Our target was a DUF1905 domain-containing protein from Methylophilaceae.

Target sequence: MIDINFTFIGKCWLWQGKGTWHFITLPQDKSEEIKFFSDNHFGKRRGWGSVRVSANIGGTIWETSIFPSGSLEAYILPIKAEVRKKQKIVAGDDVEVLLQISI

Starting minibinder sequence: SEREREMREIKENLNIMFKEFANLIEDNSEELSDEEYEMVQKLKHGKLSIAEKVKFTKELARRAGLEGVLADFLNKMDGSFEKLKALQ

In silico complex, binder last:
Amino acid sequence: MIDINFTFIGKCWLWQGKGTWHFITLPQDKSEEIKFFSDNHFGKRRGWGSVRVSANIGGTIWETSIFPSGSLEAYILPIKAEVRKKQKIVAGDDVEVLLQISI
Amino acid sequence: SEREREMREIKENLNIMFKEFANLIEDNSEELSDEEYEMVQKLKHGKLSIAEKVKFTKELARRAGLEGVLADFLNKMDGSFEKLKALQ
Repeated sequence: MIDINFTFIGKCWLWQGKGTWHFITLPQDKSEEIKFFSDNHFGKRRGWGSVRVSANIGGTIWETSIFPSGSLEAYILPIKAEVRKKQKIVAGDDVEVLLQISI
Repeated sequence: SEREREMREIKENLNIMFKEFANLIEDNSEELSDEEYEMVQKLKHGKLSIAEKVKFTKELARRAGLEGVLADFLNKMDGSFEKLKALQ
């Protein structure tokens, strides 16, 4: 079992589709690390992109998944409305995030 | 057989992808229509075929406007589905 824990500061950004989706992009170096261990720990995983994480912003903890974005060469973390409301996050904010990933 | 083992692994991984996508939609959408909610429940818990789950995932992504931001995820799902069809 491999545990990956780290804190980073990321900018909350808005994806404007038919809804209002809020994401934070993980650092590229951490994204590469997560991908490396996810791929190697689970053996021949066949291109599955999402990774289950526990996210913590300001003491608000929730379970979610991070999703790959090839254009960003990184994972993106969706920030649900409940968390944004409690922590008063809007697009453009720099947000400190603690991620815990058990691989 | 090797082919049968590979097919089982692809099916298992696709079902994980369907559940993760359904959770993304359910957890992060502010409002779902009755139809969209039903599609999410079928992705998470339903006895749909793999082909039907791919169709529902694509339709939900289209309705949510997520096709661009999740293009890599959706492309990986499509690739896995095509490989499964080729093995059958």

Nothing here was measured: every structure and every effect on binding is a computed prediction.

The first variant was Asn28Met, in helix 1 of the binder. The asparagine lay against the target's Trp21 and Lys80 and hydrogen-bonded to the Lys80 backbone. This variant was predicted to leave the binder better able to bind, and it became the incumbent, the best design so far and the base for further edits. Methionine gave up the hydrogen bond but added contacts with target Pro78 and Ile79, so the gain probably came from burying more nonpolar surface. Elsewhere, binder Asn13 and Glu20 gained hydrogen bonds to the target backbone, while binder Phe73 left target Phe67.

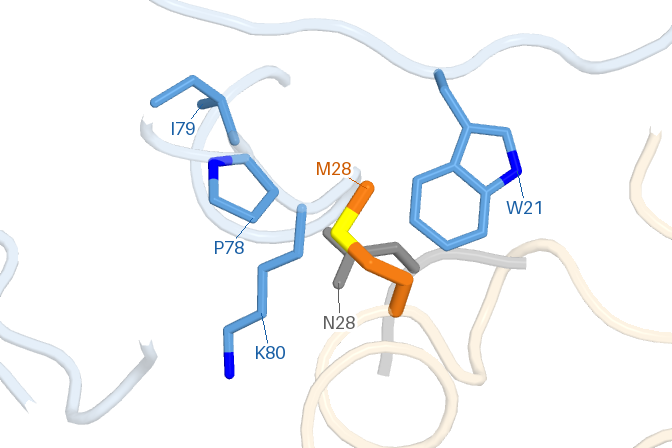
Asn28Met, with the old side chain in gray, the new one in orange, and target Trp21, Pro78, Ile79 and Lys80 in blue. These views use one predicted model apiece and draw its polar contacts as dashes; the text counts only contacts that most of the models share.

Ile16Lys changed a helix 1 residue that rested on target Arg45 and Gly47. With this edit, predicted affinity stayed about where it was, and the incumbent stood. Lysine touched target Phe42, Arg46 and Gly47 and hydrogen-bonded to the Arg46 backbone, apparently an even trade.

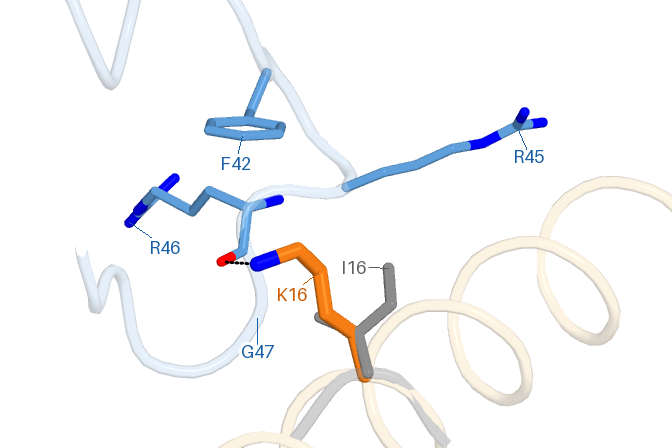
Ile16Lys beside target Phe42, Arg45, Arg46 and Gly47.

In helix 4, Val69Leu replaced a valine that, in the incumbent, touched only target Trp15. As a result, modelled affinity was gained, and the edit was carried forward. Leucine reached target Phe23 and Ile76 as well as Trp15. Its extra length probably let it fill this hydrophobic patch more fully.

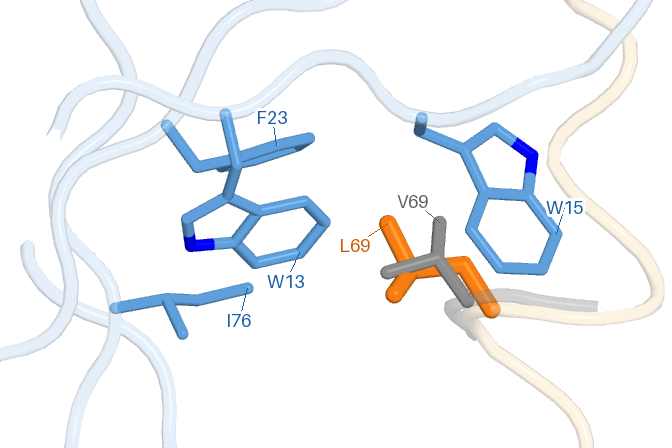
Val69Leu with target Trp13, Trp15, Phe23 and Ile76.

Lys76Glu reversed a charge in helix 4, where the lysine hydrogen-bonded to the backbone of target Gly47 and sat near the similarly positive Arg46. When it was introduced, computed binding was essentially unchanged, and Lys76 stayed. Glutamate formed a salt bridge with target Arg45, but the hydrogen bond went, as did the contact between binder Met17 and target Trp48. These losses may have cancelled the better charge pairing.

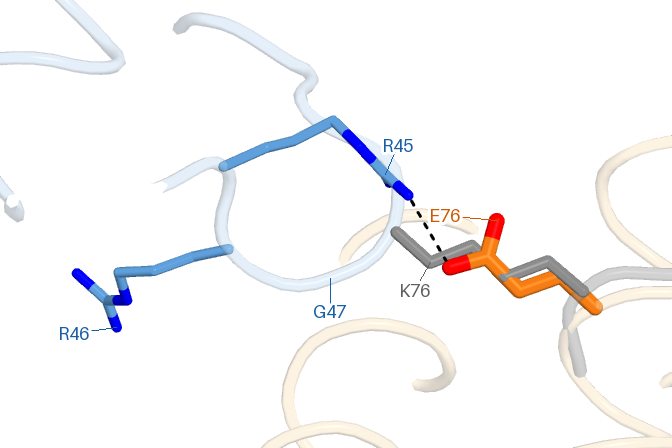
Lys76Glu near target Arg45, Arg46 and Gly47.

Glu20Gly altered a helix 1 residue nestled against the target loop from Gly47 to Ser50. The glutamate hydrogen-bonded to that loop's backbone at Trp48, Gly49 and Ser50, and to the Ser50 side chain. The variant was predicted to be far less able to bind and was dropped. Glycine only grazed the target, and binder Asp27 also lost its hydrogen bond to target Thr64. A carboxylate can accept hydrogen bonds from backbone amides and a hydroxyl at once, so the edit probably removed an anchor.

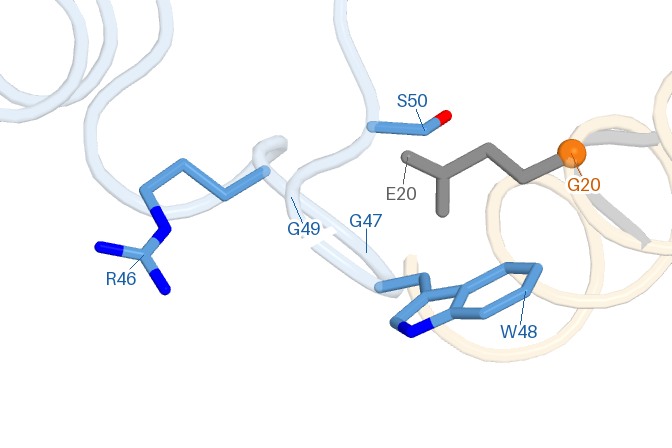
Glu20Gly and the target loop from Arg46 to Ser50.

Met28Tyr exchanged the helix 1 methionine lying across target Trp21, Pro78, Ile79 and Lys80. With tyrosine, expected affinity held about level, so methionine remained. The ring kept the Trp21 and Pro78 contacts, and the residue hydrogen-bonded to the backbone of target His22. Covering Trp21 and Pro78 together, which asparagine had not done, may be what counted here.

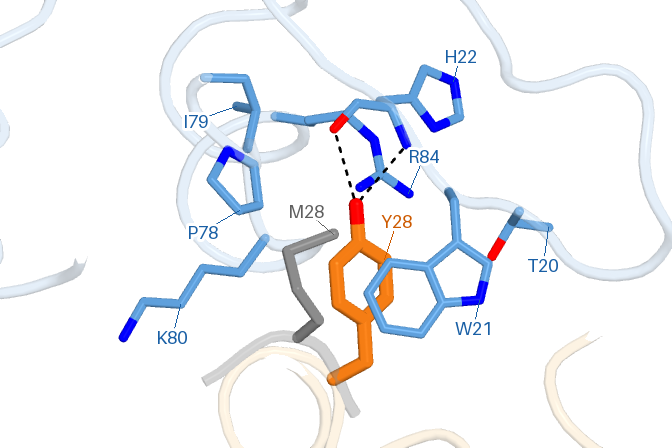
Met28Tyr among target residues including Trp21, His22, Pro78 and Lys80.

Leu69Tyr changed the helix 4 leucine that met target Trp15, Phe23 and Ile76. As a result, predicted affinity was lost, and the incumbent kept its leucine. Tyrosine still touched Trp15 and Ile76 but missed Phe23. Binder Leu66 picked up target Trp15, while binder Met28 lost target Ile79. A rigid ring with a polar tip probably fitted the patch less well.

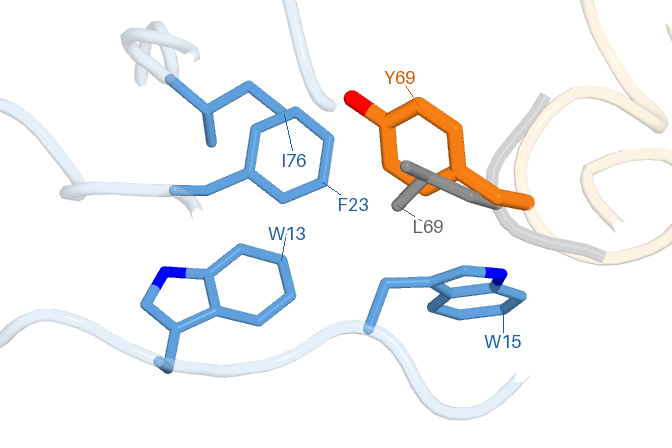
Leu69Tyr with target Trp13, Trp15, Phe23 and Ile76.

Leu69Met replaced the same leucine, on the same target residues. When it entered the incumbent, modelled binding was left much as before, and the edit was not kept. Methionine held target Trp15 and Phe23 and traded Ile76 for Trp13. A flexible nonpolar chain could apparently follow this surface about as well as leucine.

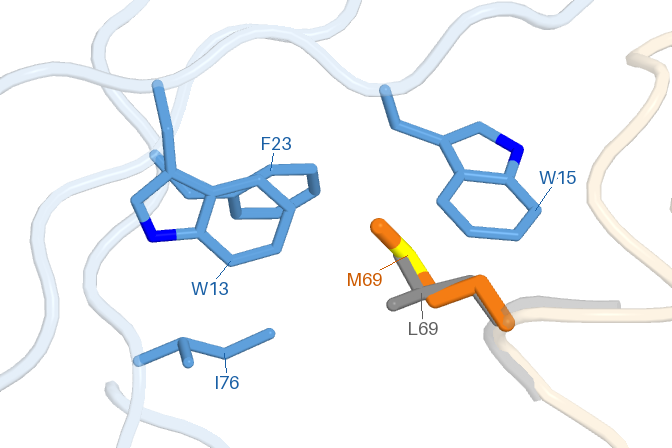
Leu69Met with target Trp13, Trp15, Phe23 and Ile76.

Glu20Lys returned to the helix 1 glutamate that hydrogen-bonded to target Trp48, Gly49 and Ser50. This variant was expected to leave the binder far less able to bind, and it was discarded. Lysine touched Trp48 and bonded to the target backbone at Arg46 and Ser50, but did not reproduce the original network. Its amine donates hydrogen bonds where a carboxylate accepts them. Taken with the glycine result, this suggested that the loop needed an acceptor, probably a negatively charged one.

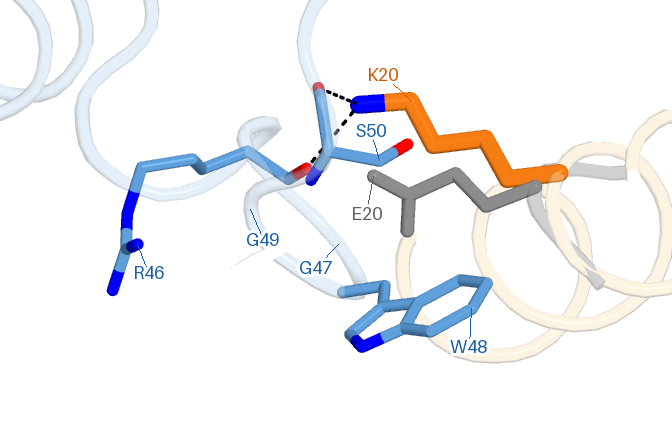
Glu20Lys and the target loop from Arg46 to Ser50.

Ile16Thr put a smaller, polar residue where helix 1 met target Arg45 and Gly47. With it, computed affinity hardly moved, and isoleucine stayed. Threonine kept the Gly47 contact and hydrogen-bonded to the Arg45 backbone, while binder Glu9 gained a salt bridge with target Lys44. Such polar contacts compete with water, which may be why they brought no clear benefit.

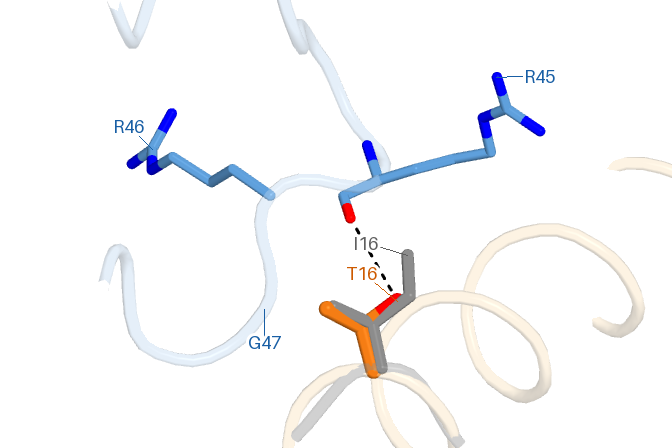
Ile16Thr beside target Arg45, Arg46 and Gly47.

In helix 3, Arg62Tyr replaced an arginine that had no lasting contact with the target. Predicted affinity was neither gained nor lost, and the incumbent stood. Tyrosine found no stable partner either, so this side chain probably lay outside the working interface.

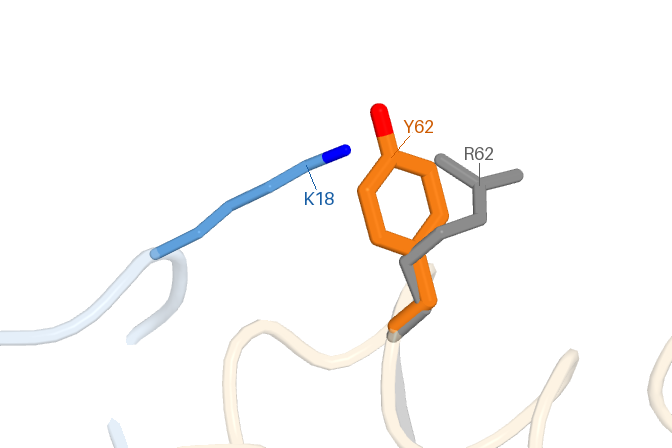
Arg62Tyr shown with target Lys18.

Met17Tyr changed a helix 1 residue that leaned on target Gly47 and Trp48. When it was introduced, modelled binding was essentially unchanged, and methionine was retained. Tyrosine touched the same residues, although binder Lys76 lost its hydrogen bond to Gly47. The site seemed to have room for a ring without rewarding one.

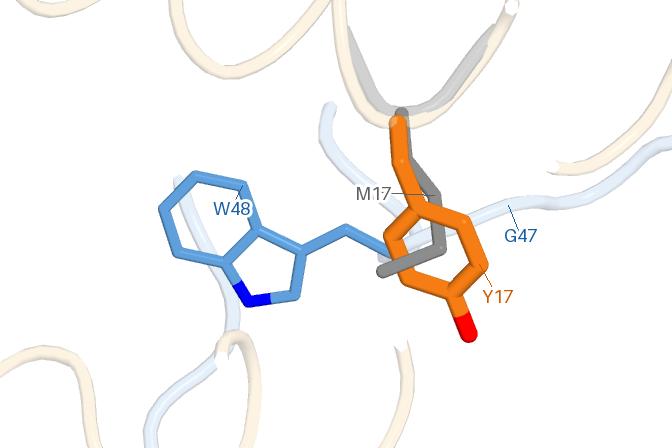
Met17Tyr beside target Gly47 and Trp48.

Glu12Asp shortened a helix 1 side chain that formed a salt bridge with target Arg45. The variant was predicted to be about as able to bind as the incumbent and was not adopted. Aspartate made the same bridge, perhaps because the long, flexible arginine could take up the difference.

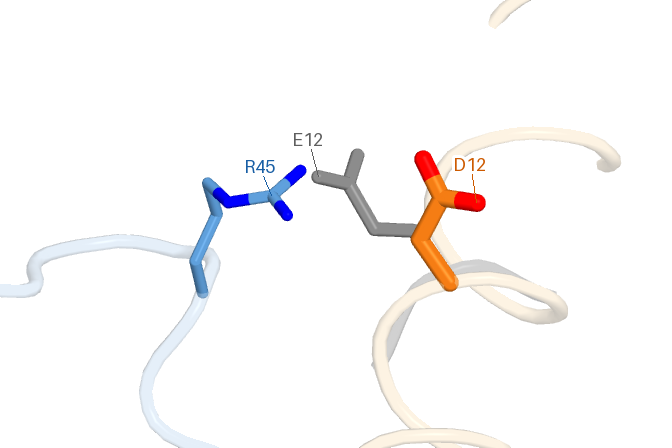
Glu12Asp with target Arg45.

Leu70Pro replaced a helix 4 leucine in contact with target Trp48. With this edit, predicted affinity fell, and leucine stayed. Proline made no persistent target contact, and binder Leu24, Asp27 and Ala64 lost contacts with target Pro78, Thr64 and Trp21, respectively. Proline lacks the amide hydrogen used in helical hydrogen bonding, so it may have distorted the helix and shifted the binder as well as removing a hydrophobic contact.

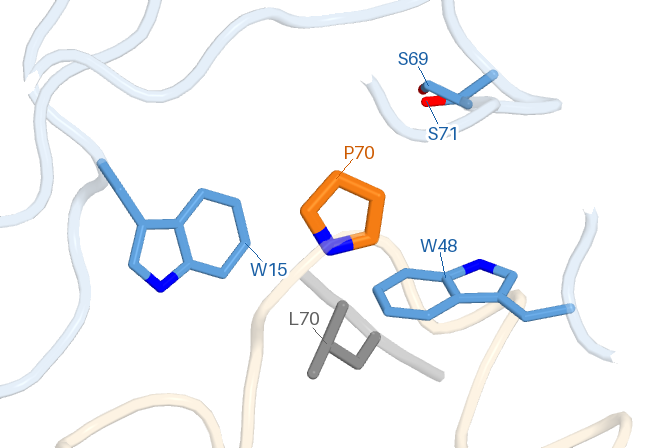
Leu70Pro with target Trp15, Trp48, Ser69 and Ser71.

Glu30Asp shortened a helix 1 glutamate that touched target Ala81 and hydrogen-bonded to its backbone. The result was no real gain or loss of computed affinity, and the incumbent remained. Aspartate still touched Ala81 but without the hydrogen bond, which suggested that the bond was worth little.

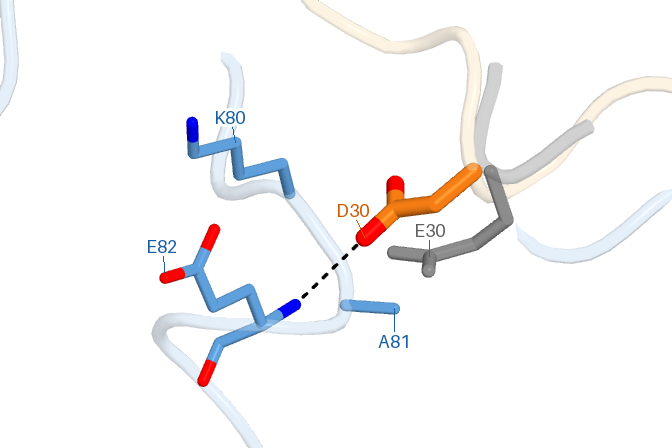
Glu30Asp near target Lys80, Ala81 and Glu82.

Ile25Met exchanged a helix 1 isoleucine that sat against target Trp21. When it was introduced, predicted binding improved, and the variant became the incumbent. Methionine also touched only Trp21, so its own contacts did not explain the gain. Elsewhere, binder Glu31 gained a contact with target Trp21 and a hydrogen bond to the Thr20 backbone, and binder Glu9 formed a salt bridge with target Lys44. That bridge had appeared with Ile16Thr to no clear effect, so a likelier reason is that the unbranched side chain let the helix settle around Trp21.

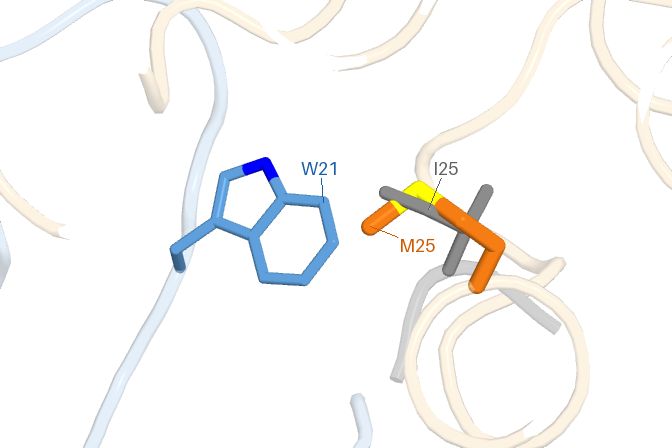
Ile25Met beside target Trp21.

Leu69Tyr was then made in this new incumbent, whose helix 4 leucine still met target Trp15, Phe23 and Ile76. The variant was predicted to be less able to bind and was set aside. Tyrosine again missed Phe23, and although binder Lys76 no longer sat close to the like charge of target Arg46, that apparently did not compensate. The repeat supported the idea of a poorly fitting ring.

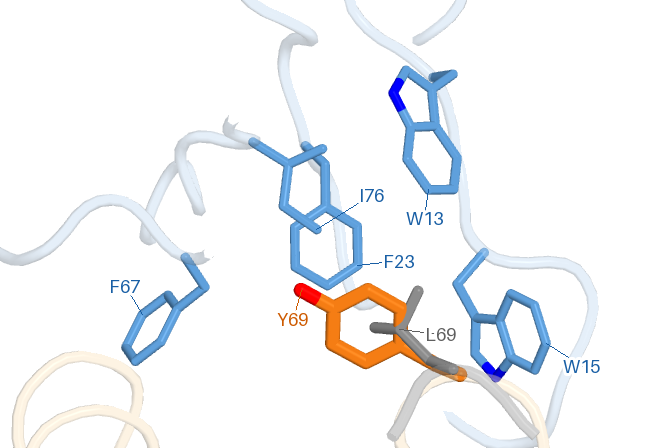
Leu69Tyr with target Trp13, Trp15, Phe23, Phe67 and Ile76.

Ile16Lys was also revisited, with the helix 1 isoleucine still resting on target Arg45 and Gly47. With lysine, modelled affinity stayed about where it was, and the edit was not kept. The new side chain touched target Phe42, Arg46 and Gly47, and binder Glu31 gained a salt bridge with target Arg84. Position 16 seemed to accept quite different side chains, perhaps because the target's glycine-rich loop could adjust to each.

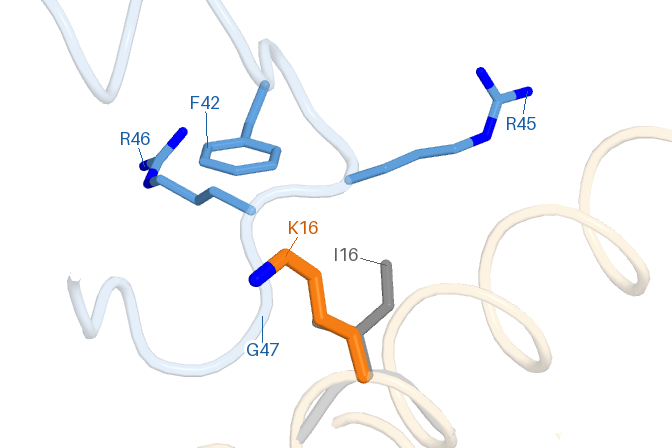
Ile16Lys beside target Phe42, Arg45, Arg46 and Gly47.

The best design overall was therefore Ile25Met/Asn28Met/Val69Leu. It was predicted to bind far better than the starting design, and its interface was modelled with confidence.

Final sequence: SEREREMREIKENLNIMFKEFANLMEDMSEELSDEEYEMVQKLKHGKLSIAEKVKFTKELARRAGLEGLLADFLNKMDGSFEKLKALQ

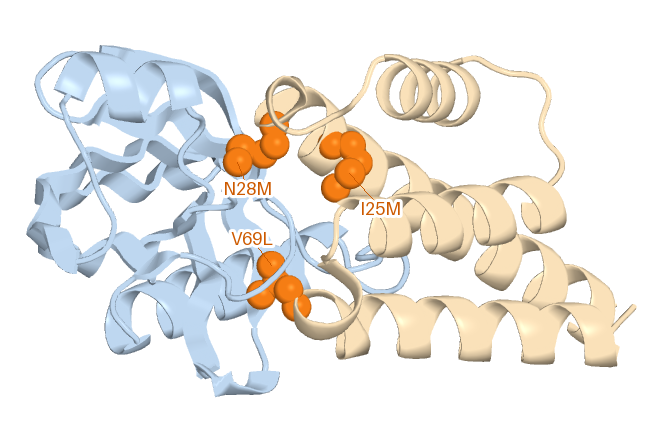
The final complex, with the target in pale blue, the binder in pale orange, and the Ile25Met/Asn28Met/Val69Leu side chains as orange spheres.

So what did this target want from a binder? The predictions favored an interface carried mainly by helices 1 and 4, with a polar anchor and well-fitted hydrophobic side chains. The anchor was binder Glu20, hydrogen-bonded to the target loop from Trp48 to Ser50. Around target Trp21, they favored methionine over isoleucine at binder position 25, and at position 28 a large side chain that also reached target Pro78, either methionine or tyrosine. At binder position 69 they favored leucine or methionine, lying against target Trp15 and Phe23, and at position 70 leucine against target Trp48, though proline was the only alternative tried. Binder Leu24, Asp27, Leu66 and Phe73 also touched the target in the final model, but were never varied.

The predictions argued most strongly against removing or reversing the charge of Glu20, and also against tyrosine at 69 and proline at 70. They were indifferent to the edits tried at binder positions 12, 16, 17, 30, 62 and 76, even when a new salt bridge or hydrogen bond appeared. What they favored was keeping the carboxylate anchor and covering the target's aromatic surfaces with nonpolar side chains of suitable reach and shape.